The starting design was an 85-residue minibinder against the Activator of Hsp90 ATPase homologue 1/2-like C-terminal domain-containing protein from Mycobacteriaceae.

Target: MAEQVGDLTTVNFEHHYSYPARKVWSILVSPQLFGQWIKDFETTKYETGLTFSFNVFPFMGSGFVGEINGSFTDVVDEELLAYRMTTRDGAITIDSRWTLSPNSGGTRLLVDAAGYNPDDQDQMRFRQLCLVGWPAVLERIDELLRER

Starting binder: SVNAVRLDKNGNIFILYRDGNKYKEEETEFDKLSDKVKKVIEKYLKDPEKYKDSVYATKDFVIEVDDGVLYIYYKTPEFFALLGF

Modelled complex:
């Protein structure tokens, strides 16, 4: 799948799953993905304003160590998961958007993240980790869909 | 469980793993590493300049080289969480 050569401030992916949007959505919000960050997951409703936090695995090359704070900025069940994540020091803020569009034969997933600073080498390195690592995330989602 | 392996500039090898809500690092030896990790390290050491300052993936890992240090990240649930950026 060809990636567009483009804006250094963004990361964009498109992928198709041969499953209904509700099933893809259930994976995205599950404890294997976003649900792992949600305190009291089983009783918590995903909605605009819900906050979450997690500790970053120390990516030594990227320099990201410590707590990431996030909040959902827009949530439409089975269609849209949008959120903002920021580092504890406030230096890095990334706005991300996961969009599901039903189509014949399944569901189209769009992932759009923005806010990478081209003048910050650590952010550009982290952006590259996202670009390289996303196929593994897409594949993991396929695996989880097949198991259910 | 192991989340990553790091080979520093001096040839020292560390495993990185999660312990509760914290991450720990523990020095180890090449001979104690899995065969898959050994192969990544051996391939890197044959031609470090080929991989200098790069990020790439194999079937089993995402790999980062920065300032002469090799980082080998396992494709774990914790790793997937980090890509949520």

All structures and binding effects described here came from calculation, not experiment.

The binder's sheet lay against the target loop carrying Phe57 and the target helix carrying Arg125, which formed salt bridges with binder Glu64 and Asp66. The binder's second helix and terminal Phe85 reached into a largely hydrophobic cavity. This design was the first template, the running best on which each candidate was built and judged.

## Candidate 1

In p.Glu64Tyr/p.Val65Asp, the original glutamate had paired with target Arg125, and the valine's backbone had hydrogen-bonded to that arginine. The predicted effect was neutral, and the template stayed. Binder Tyr64 lay against Arg125 and hydrogen-bonded to the target's Met60 backbone, perhaps offsetting the lost salt bridge. Asp65 found no lasting partner.

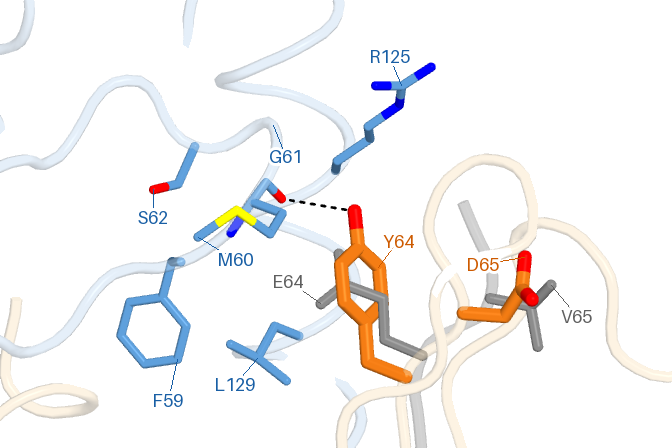
p.Glu64Tyr/p.Val65Asp near target Met60 and Arg125, with old side chains gray, new ones orange and target residues blue. In every panel, a dashed line is a polar contact in that particular model; some don't hold up in repeat predictions, and the text doesn't count them.

## Candidate 2

Next came p.Lys43Glu/p.Asp66Tyr/p.Gly84Leu. Binder Lys43 had been outside the interface, Asp66 had paired with target Arg125, and Gly84 had made only a backbone hydrogen bond to target Tyr83. The calculation strongly favored this candidate, which became the template.

Binder Leu84 kept that bond and added contacts with target Leu33, Trp37 and Trp98, plausibly filling greasy space that glycine left empty. Tyr66 rested on target Arg125 and hydrogen-bonded to Gln121, while Glu43 remained out of contact. Their separate contributions were unresolved.

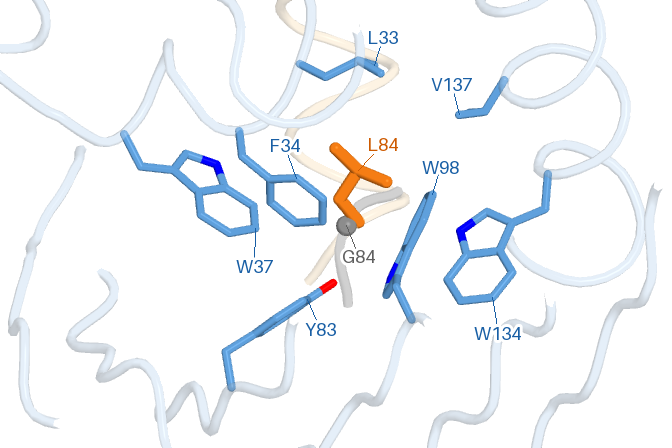
p.Gly84Leu among target Leu33, Trp37, Tyr83 and Trp98.

## Candidate 3

In p.Tyr56Met/p.Glu78Asp/p.Leu83Arg, the first two binder positions had only grazed the target, whereas Leu83 had nestled against its helix from Leu129 to Val137. A much weaker binder was expected. Arg83 lost contact with target Leu129 and Cys130, and placing a charge on this nonpolar surface was probably costly. Binder Met56 and Asp78 stayed marginal.

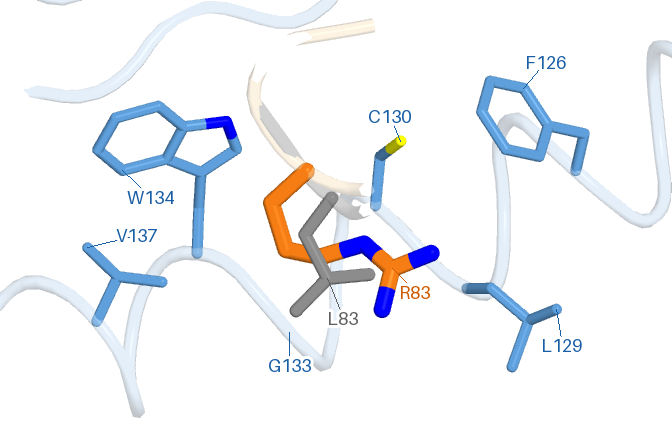
p.Leu83Arg beside target Leu129, Cys130, Gly133 and Val137.

## Candidate 4

The changes p.Tyr71Asp/p.Phe79Tyr replaced binder rings that had touched target Met60 and target Phe57 and Leu129, respectively. The predicted effect was negative. Binder Asp71 merely brushed target Arg125, and Tyr79 kept Phe57 but lost Leu129. Either lost hydrophobic contact could have mattered, as could the added charge or hydroxyl.

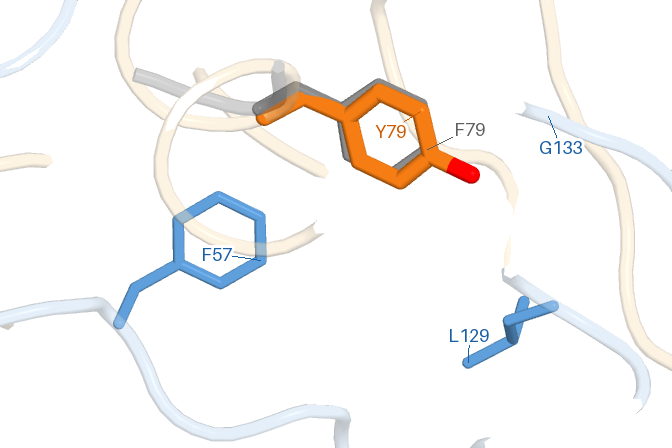
p.Phe79Tyr with target Phe57, Leu129 and Gly133.

## Candidate 5

For p.Ser1Gly/p.Asn21Asp/p.Tyr56Phe, binder Ser1 had no regular partner, while Asn21 and Tyr56 had skimmed target Asn55 and Val132. The calculation showed no clear preference, so the template was retained. The replacements were equally peripheral, which likely explained the tolerance.

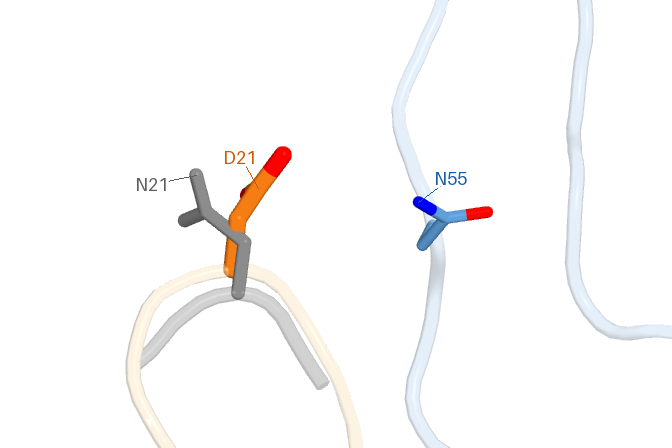
p.Asn21Asp next to target Asn55.

## Candidate 6

Before p.Leu16Met/p.Glu78Leu/p.Phe80Glu, binder Leu16 had contacted target Phe57, Pro58 and Met60, Glu78 had been marginal, and Phe80 had covered target Ala136, Val137 and Arg140. The predicted effect was strongly negative. Binder Met16 lost Pro58, and neither Leu78 nor Glu80 held a contact. Glu80 formed no salt bridge with Arg140, suggesting that this patch offered more to a broad ring than to an opposite charge.

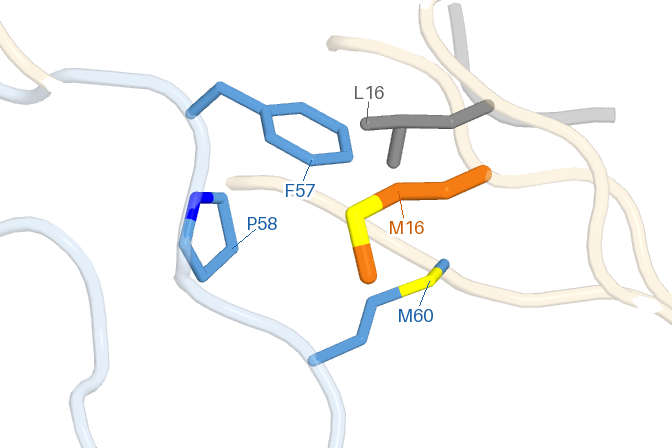
p.Leu16Met against target Phe57, Pro58 and Met60.

## Candidate 7

With p.Tyr71Asn/p.Leu84Val, the residues replaced were the tyrosine on target Met60 and the leucine among target Leu33, Trp37 and Trp98. This candidate was expected to be a stronger binder and became the template, carrying both changes forward.

Binder Val84 exchanged target Leu33 for Trp134 and kept its backbone bond, while binder Phe80 and Ala81 gained contact with target Trp37. The compact valine may have let the helix seat better, though it was not tested alone. Binder Asn71 hardly met the target, so the tyrosine's Met60 contact appeared dispensable.

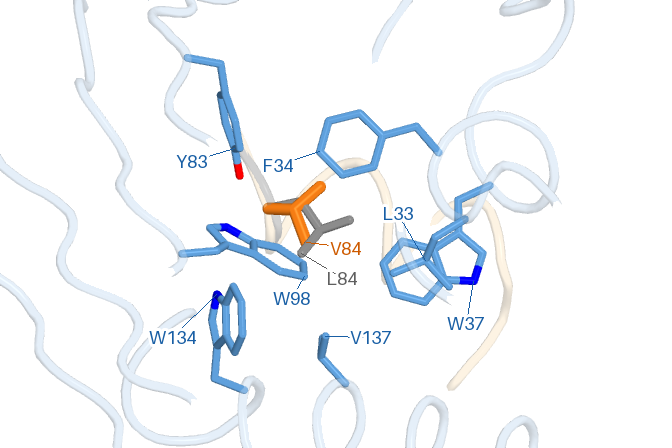
p.Leu84Val among target Trp37, Trp98 and Trp134.

## Candidate 8

In p.Tyr23Phe/p.Leu83Phe/p.Val84Leu, binder Tyr23 had rested on target Val56, Phe57 and Pro58, Leu83 on the helix around target Gly133, and Val84 among the cavity's tryptophans. The calculation heavily disfavored the combination. Binder Phe23 kept its partners, but Phe83 lost a backbone hydrogen bond to target Trp134, and Leu84 lost contact with that tryptophan. Enlarging adjacent residues may have crowded the cavity.

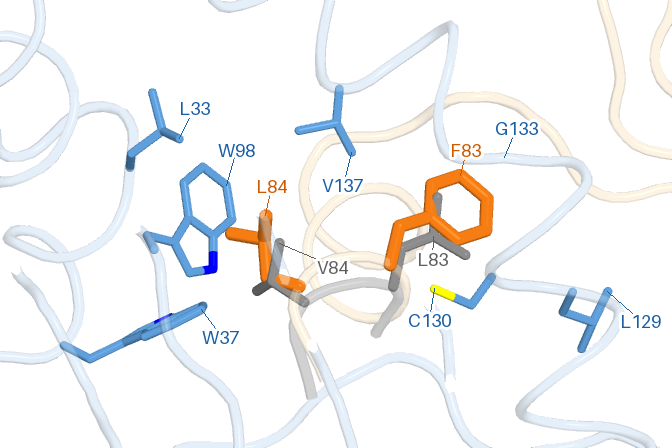
p.Val84Leu/p.Leu83Phe with target Trp37, Trp98, Leu129 and Val137.

## Candidate 9

The set p.Arg6Gln/p.Leu82Gln/p.Phe85Tyr altered an unengaged arginine, a leucine contacting target Val56, Phe57, Phe59 and Phe126, and a phenylalanine enclosed by target Ile68, Met85, Thr87, Ile92, Ile94 and Phe126. Predicted binding was far weaker.

Of that enclosure, binder Tyr85 retained only Phe126, suggesting a poor fit for its hydroxyl. Gln82 hydrogen-bonded to the target's Phe57 backbone but lost Phe126, and Gln6 reached target Met60. These additions apparently could not replace the deep nonpolar packing.

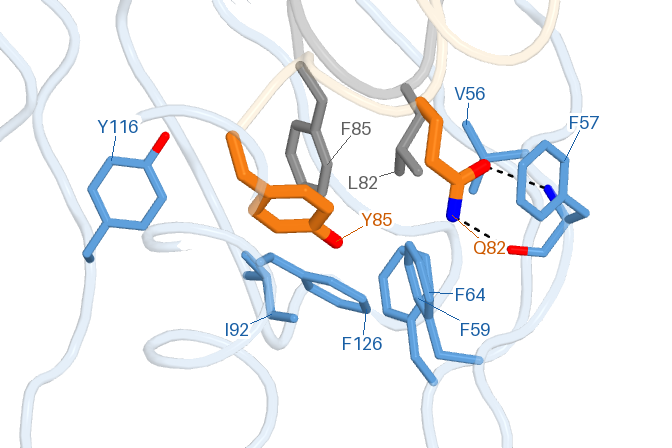
p.Phe85Tyr/p.Leu82Gln near target Phe57, Ile92 and Phe126, with the old binder laid onto the new pose.

## Candidate 10

Ahead of p.Glu64Arg/p.Lys75Asp/p.Leu82Phe, binder Glu64 had paired with target Arg125, Lys75 had touched target Ala136, and Leu82 had sat among target phenylalanines. The predicted effect was severely negative. No reliable binding arrangement emerged, so new contacts could not be assigned. Repulsion from Arg125 and crowding at binder position 82 were possible causes.

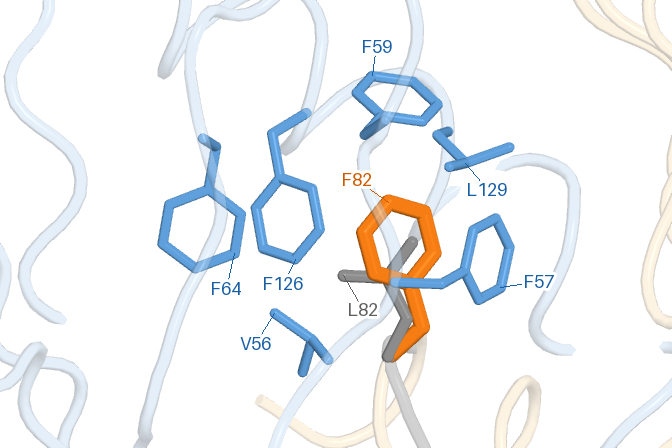
p.Leu82Phe with target Val56, Phe57, Phe59 and Phe126.

## Candidate 11

In p.Tyr23Leu/p.Asn71Glu/p.Tyr73Pro, binder Tyr23 had covered target residues 56 to 58, Asn71 had been marginal, and Tyr73 had spanned target Phe57 and Leu129. The calculation disfavored this candidate. Binder Glu71 reached target Met60, but Leu23 lost Val56 and Pro73 lost both partners. Proline, lacking a backbone NH, may also have disturbed its strand.

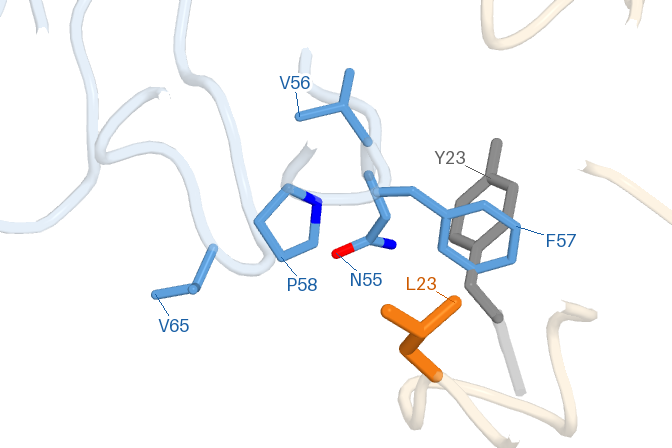
p.Tyr23Leu beside target Val56, Phe57 and Pro58.

## Candidate 12

The pair p.Glu64Asp/p.Glu78Arg changed the glutamate touching target Phe59 and Arg125 and the one lying against target Phe57. A weaker binder was expected. The shorter binder Asp64 preserved the salt bridge but lost Phe59, and Arg78 scarcely reached Phe57. Binder Val84 also lost target Trp134, hinting at a less snug helix.

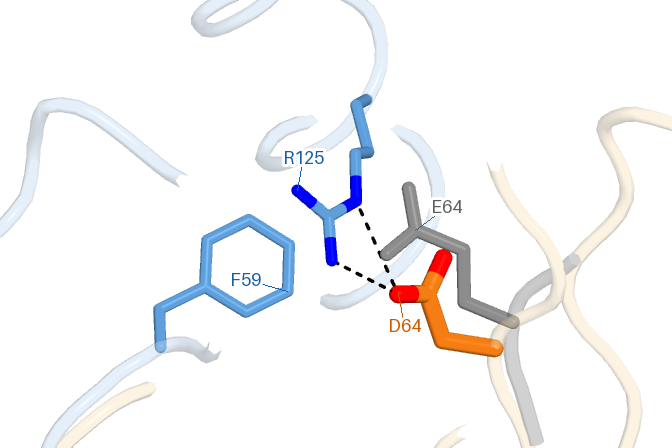
p.Glu64Asp with target Phe59 and Arg125.

## Candidate 13

For p.Glu64Asp/p.Phe79His/p.Leu82His, binder Glu64 had paired with target Arg125, Phe79 had touched target Leu129, and Leu82 had occupied the phenylalanine cluster. The calculation came out strongly against this candidate, and the binder shifted position. Its Asp64 kept the salt bridge, His79 disengaged, and His82 bonded to the target's Phe57 backbone while losing Phe59 and Phe126. Polar rings seemed poor substitutes for the hydrophobic residues.

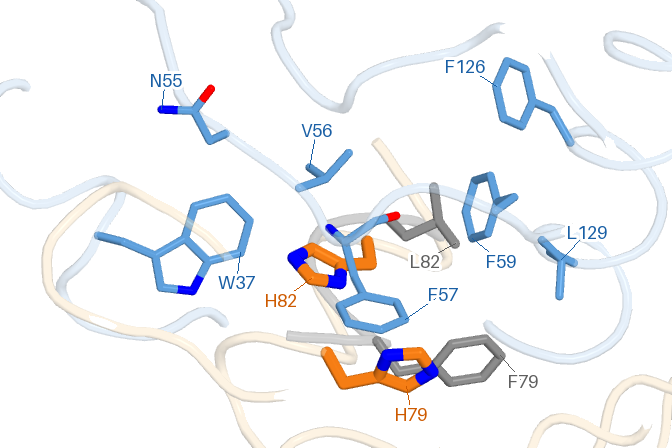
p.Leu82His/p.Phe79His near target Phe57, Phe59, Phe126 and Leu129.

## Candidate 14

The changes p.Arg6Leu/p.Glu25Gln/p.Leu82Lys involved binder Arg6 and Glu25, both without stable partners, and again Leu82 in the aromatic cluster. The predicted effect was negative. Binder Leu6 and Gln25 both reached target Met60. Like glutamine and histidine, Lys82 bonded to the target's Phe57 backbone but lost Phe126, suggesting that this hydrogen bond was a poor trade for hydrophobic depth.

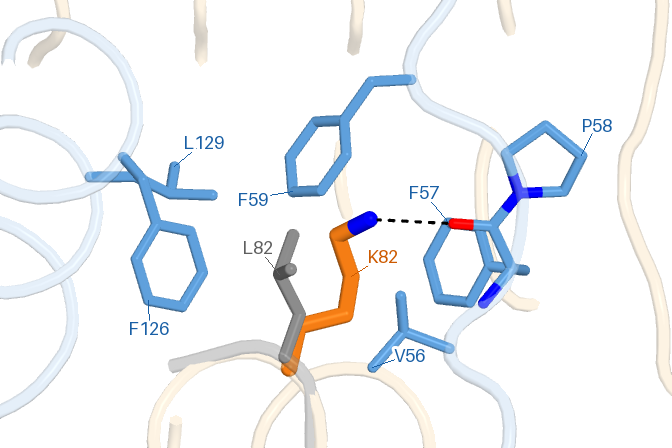
p.Leu82Lys with target Phe57, Phe59 and Phe126.

## Candidate 15

Before p.Glu25Asp/p.Tyr73Asn/p.Phe80Gln, binder Glu25 had been free, Tyr73 had touched target Phe57 and Leu129, and Phe80 had touched target Trp37, Ala136, Val137 and Arg140. A far weaker binder was expected. Asp25 stayed free, Asn73 only brushed Phe57, and Gln80 kept just Val137 while picking up target Phe34. The loss of broad aromatic surfaces was the likely cause.

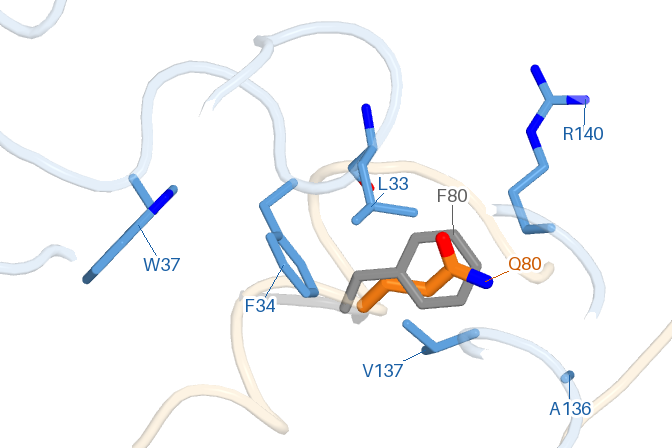
p.Phe80Gln near target Phe34, Trp37, Val137 and Arg140.

## Candidate 16

In p.Tyr23Phe/p.Tyr66Phe/p.Val84Leu, binder Tyr23 had lain on the target's Phe57 loop, Tyr66 had hydrogen-bonded to target Gln121, and Val84 had sat among the tryptophans. The calculation disfavored this set. Packing at all three positions persisted, but binder Phe66 lacked the hydroxyl to bond with Gln121. Binder Phe80 also lost target Trp37, a contact absent whenever position 84 was leucine, so both bonding and fit may have suffered.

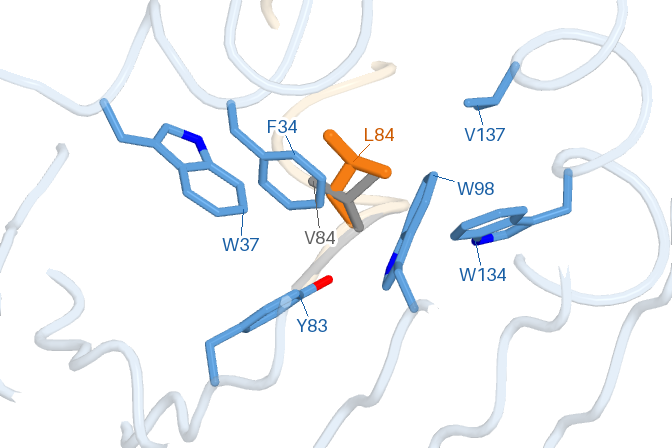
p.Val84Leu among target Trp37, Trp98 and Trp134.

## Candidate 17

The pair p.Glu25Ser/p.Glu64Phe replaced an unengaged glutamate and the one contacting target Phe59 and Arg125. The predicted effect was negative. Binder Ser25 made no lasting contact, and Phe64 kept Phe59 but lost the salt bridge. Unlike tyrosine in the first candidate, it supplied no substitute hydrogen bond, a possible explanation although the templates differed.

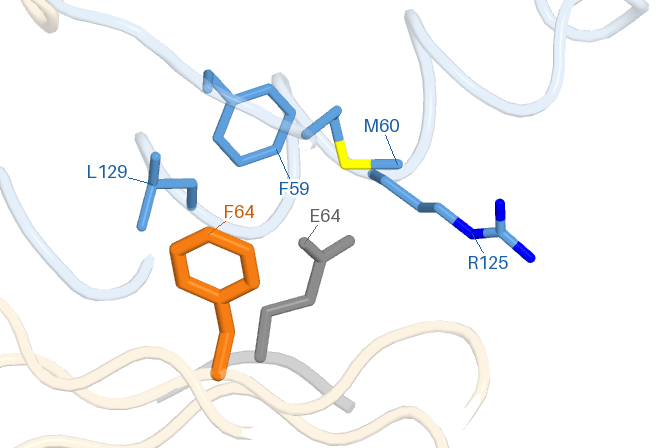
p.Glu64Phe with target Phe59, Met60 and Arg125.

## Candidate 18

In p.Asn3His/p.Pro77Leu/p.Ala81Asp, binder Asn3 had touched target Phe57, while Pro77 and Ala81 had rested on target Trp37. This candidate was expected to be a weaker binder. His3 kept Phe57, and Leu77 and Asp81 left Trp37 for new contacts and hydrogen bonds around target Gly35. Deeper in, binder Leu83 lost target Val137 and Val84 lost Trp134, so the gains at the rim may have compromised the core.

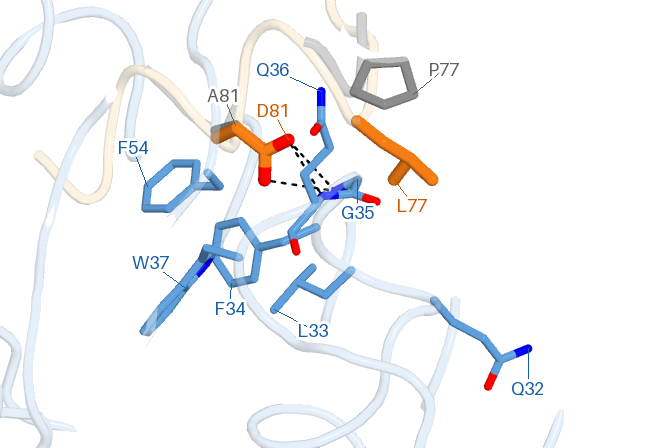
p.Ala81Asp/p.Pro77Leu beside target Phe34, Gly35, Gln36 and Trp37.

## The resulting design

Candidate 7 was the best overall, carrying p.Lys43Glu/p.Asp66Tyr/p.Tyr71Asn/p.Gly84Val relative to the start. The calculation strongly favored it over the starting design and modelled its interface with confidence.

Final binder: SVNAVRLDKNGNIFILYRDGNKYKEEETEFDKLSDKVKKVIEEYLKDPEKYKDSVYATKDFVIEVYDGVLNIYYKTPEFFALLVF

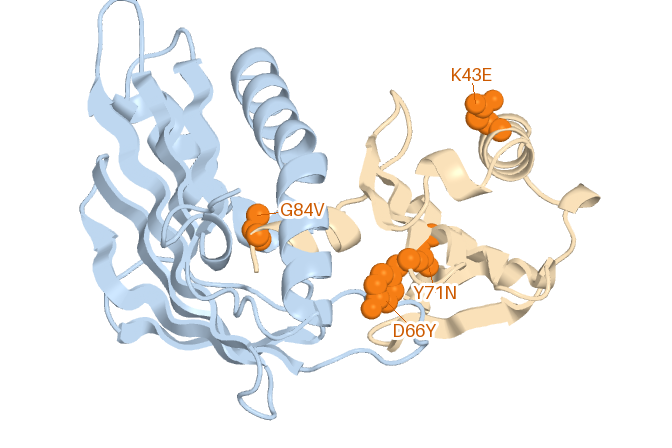
The whole final complex, with the target pale blue, the binder pale orange and side chains differing from the start as orange spheres.

## What the predictions favored

Because changes came in groups, these preferences were inferences. The predictions favored a closely fitted hydrophobic end to the binder: Phe80 over target Val137 and Arg140, Leu82 reaching target Phe126, Leu83 against target Gly133, and Phe85 in the pocket lined by target Ile68, Ile92 and Ile94. Binder position 84 suited a compact aliphatic side chain among the tryptophans, with valine apparently ahead of leucine and glycine.

On the binder's sheet, the calculations favored keeping Tyr23 and Tyr73 against target Phe57, alongside a mix of packing and polar bonding from Glu64 at target Arg125 and Tyr66 at target Gln121. Peripheral binder positions 1, 21 and 56 tolerated modest changes.

The changes to avoid, by these predictions, were polar or charged residues at binder positions 79, 80, 82 and 83, extra bulk at 82 and 83, and a hydroxyl on Phe85. New hydrogen bonds did not rescue candidates that gave up the deep hydrophobic fit.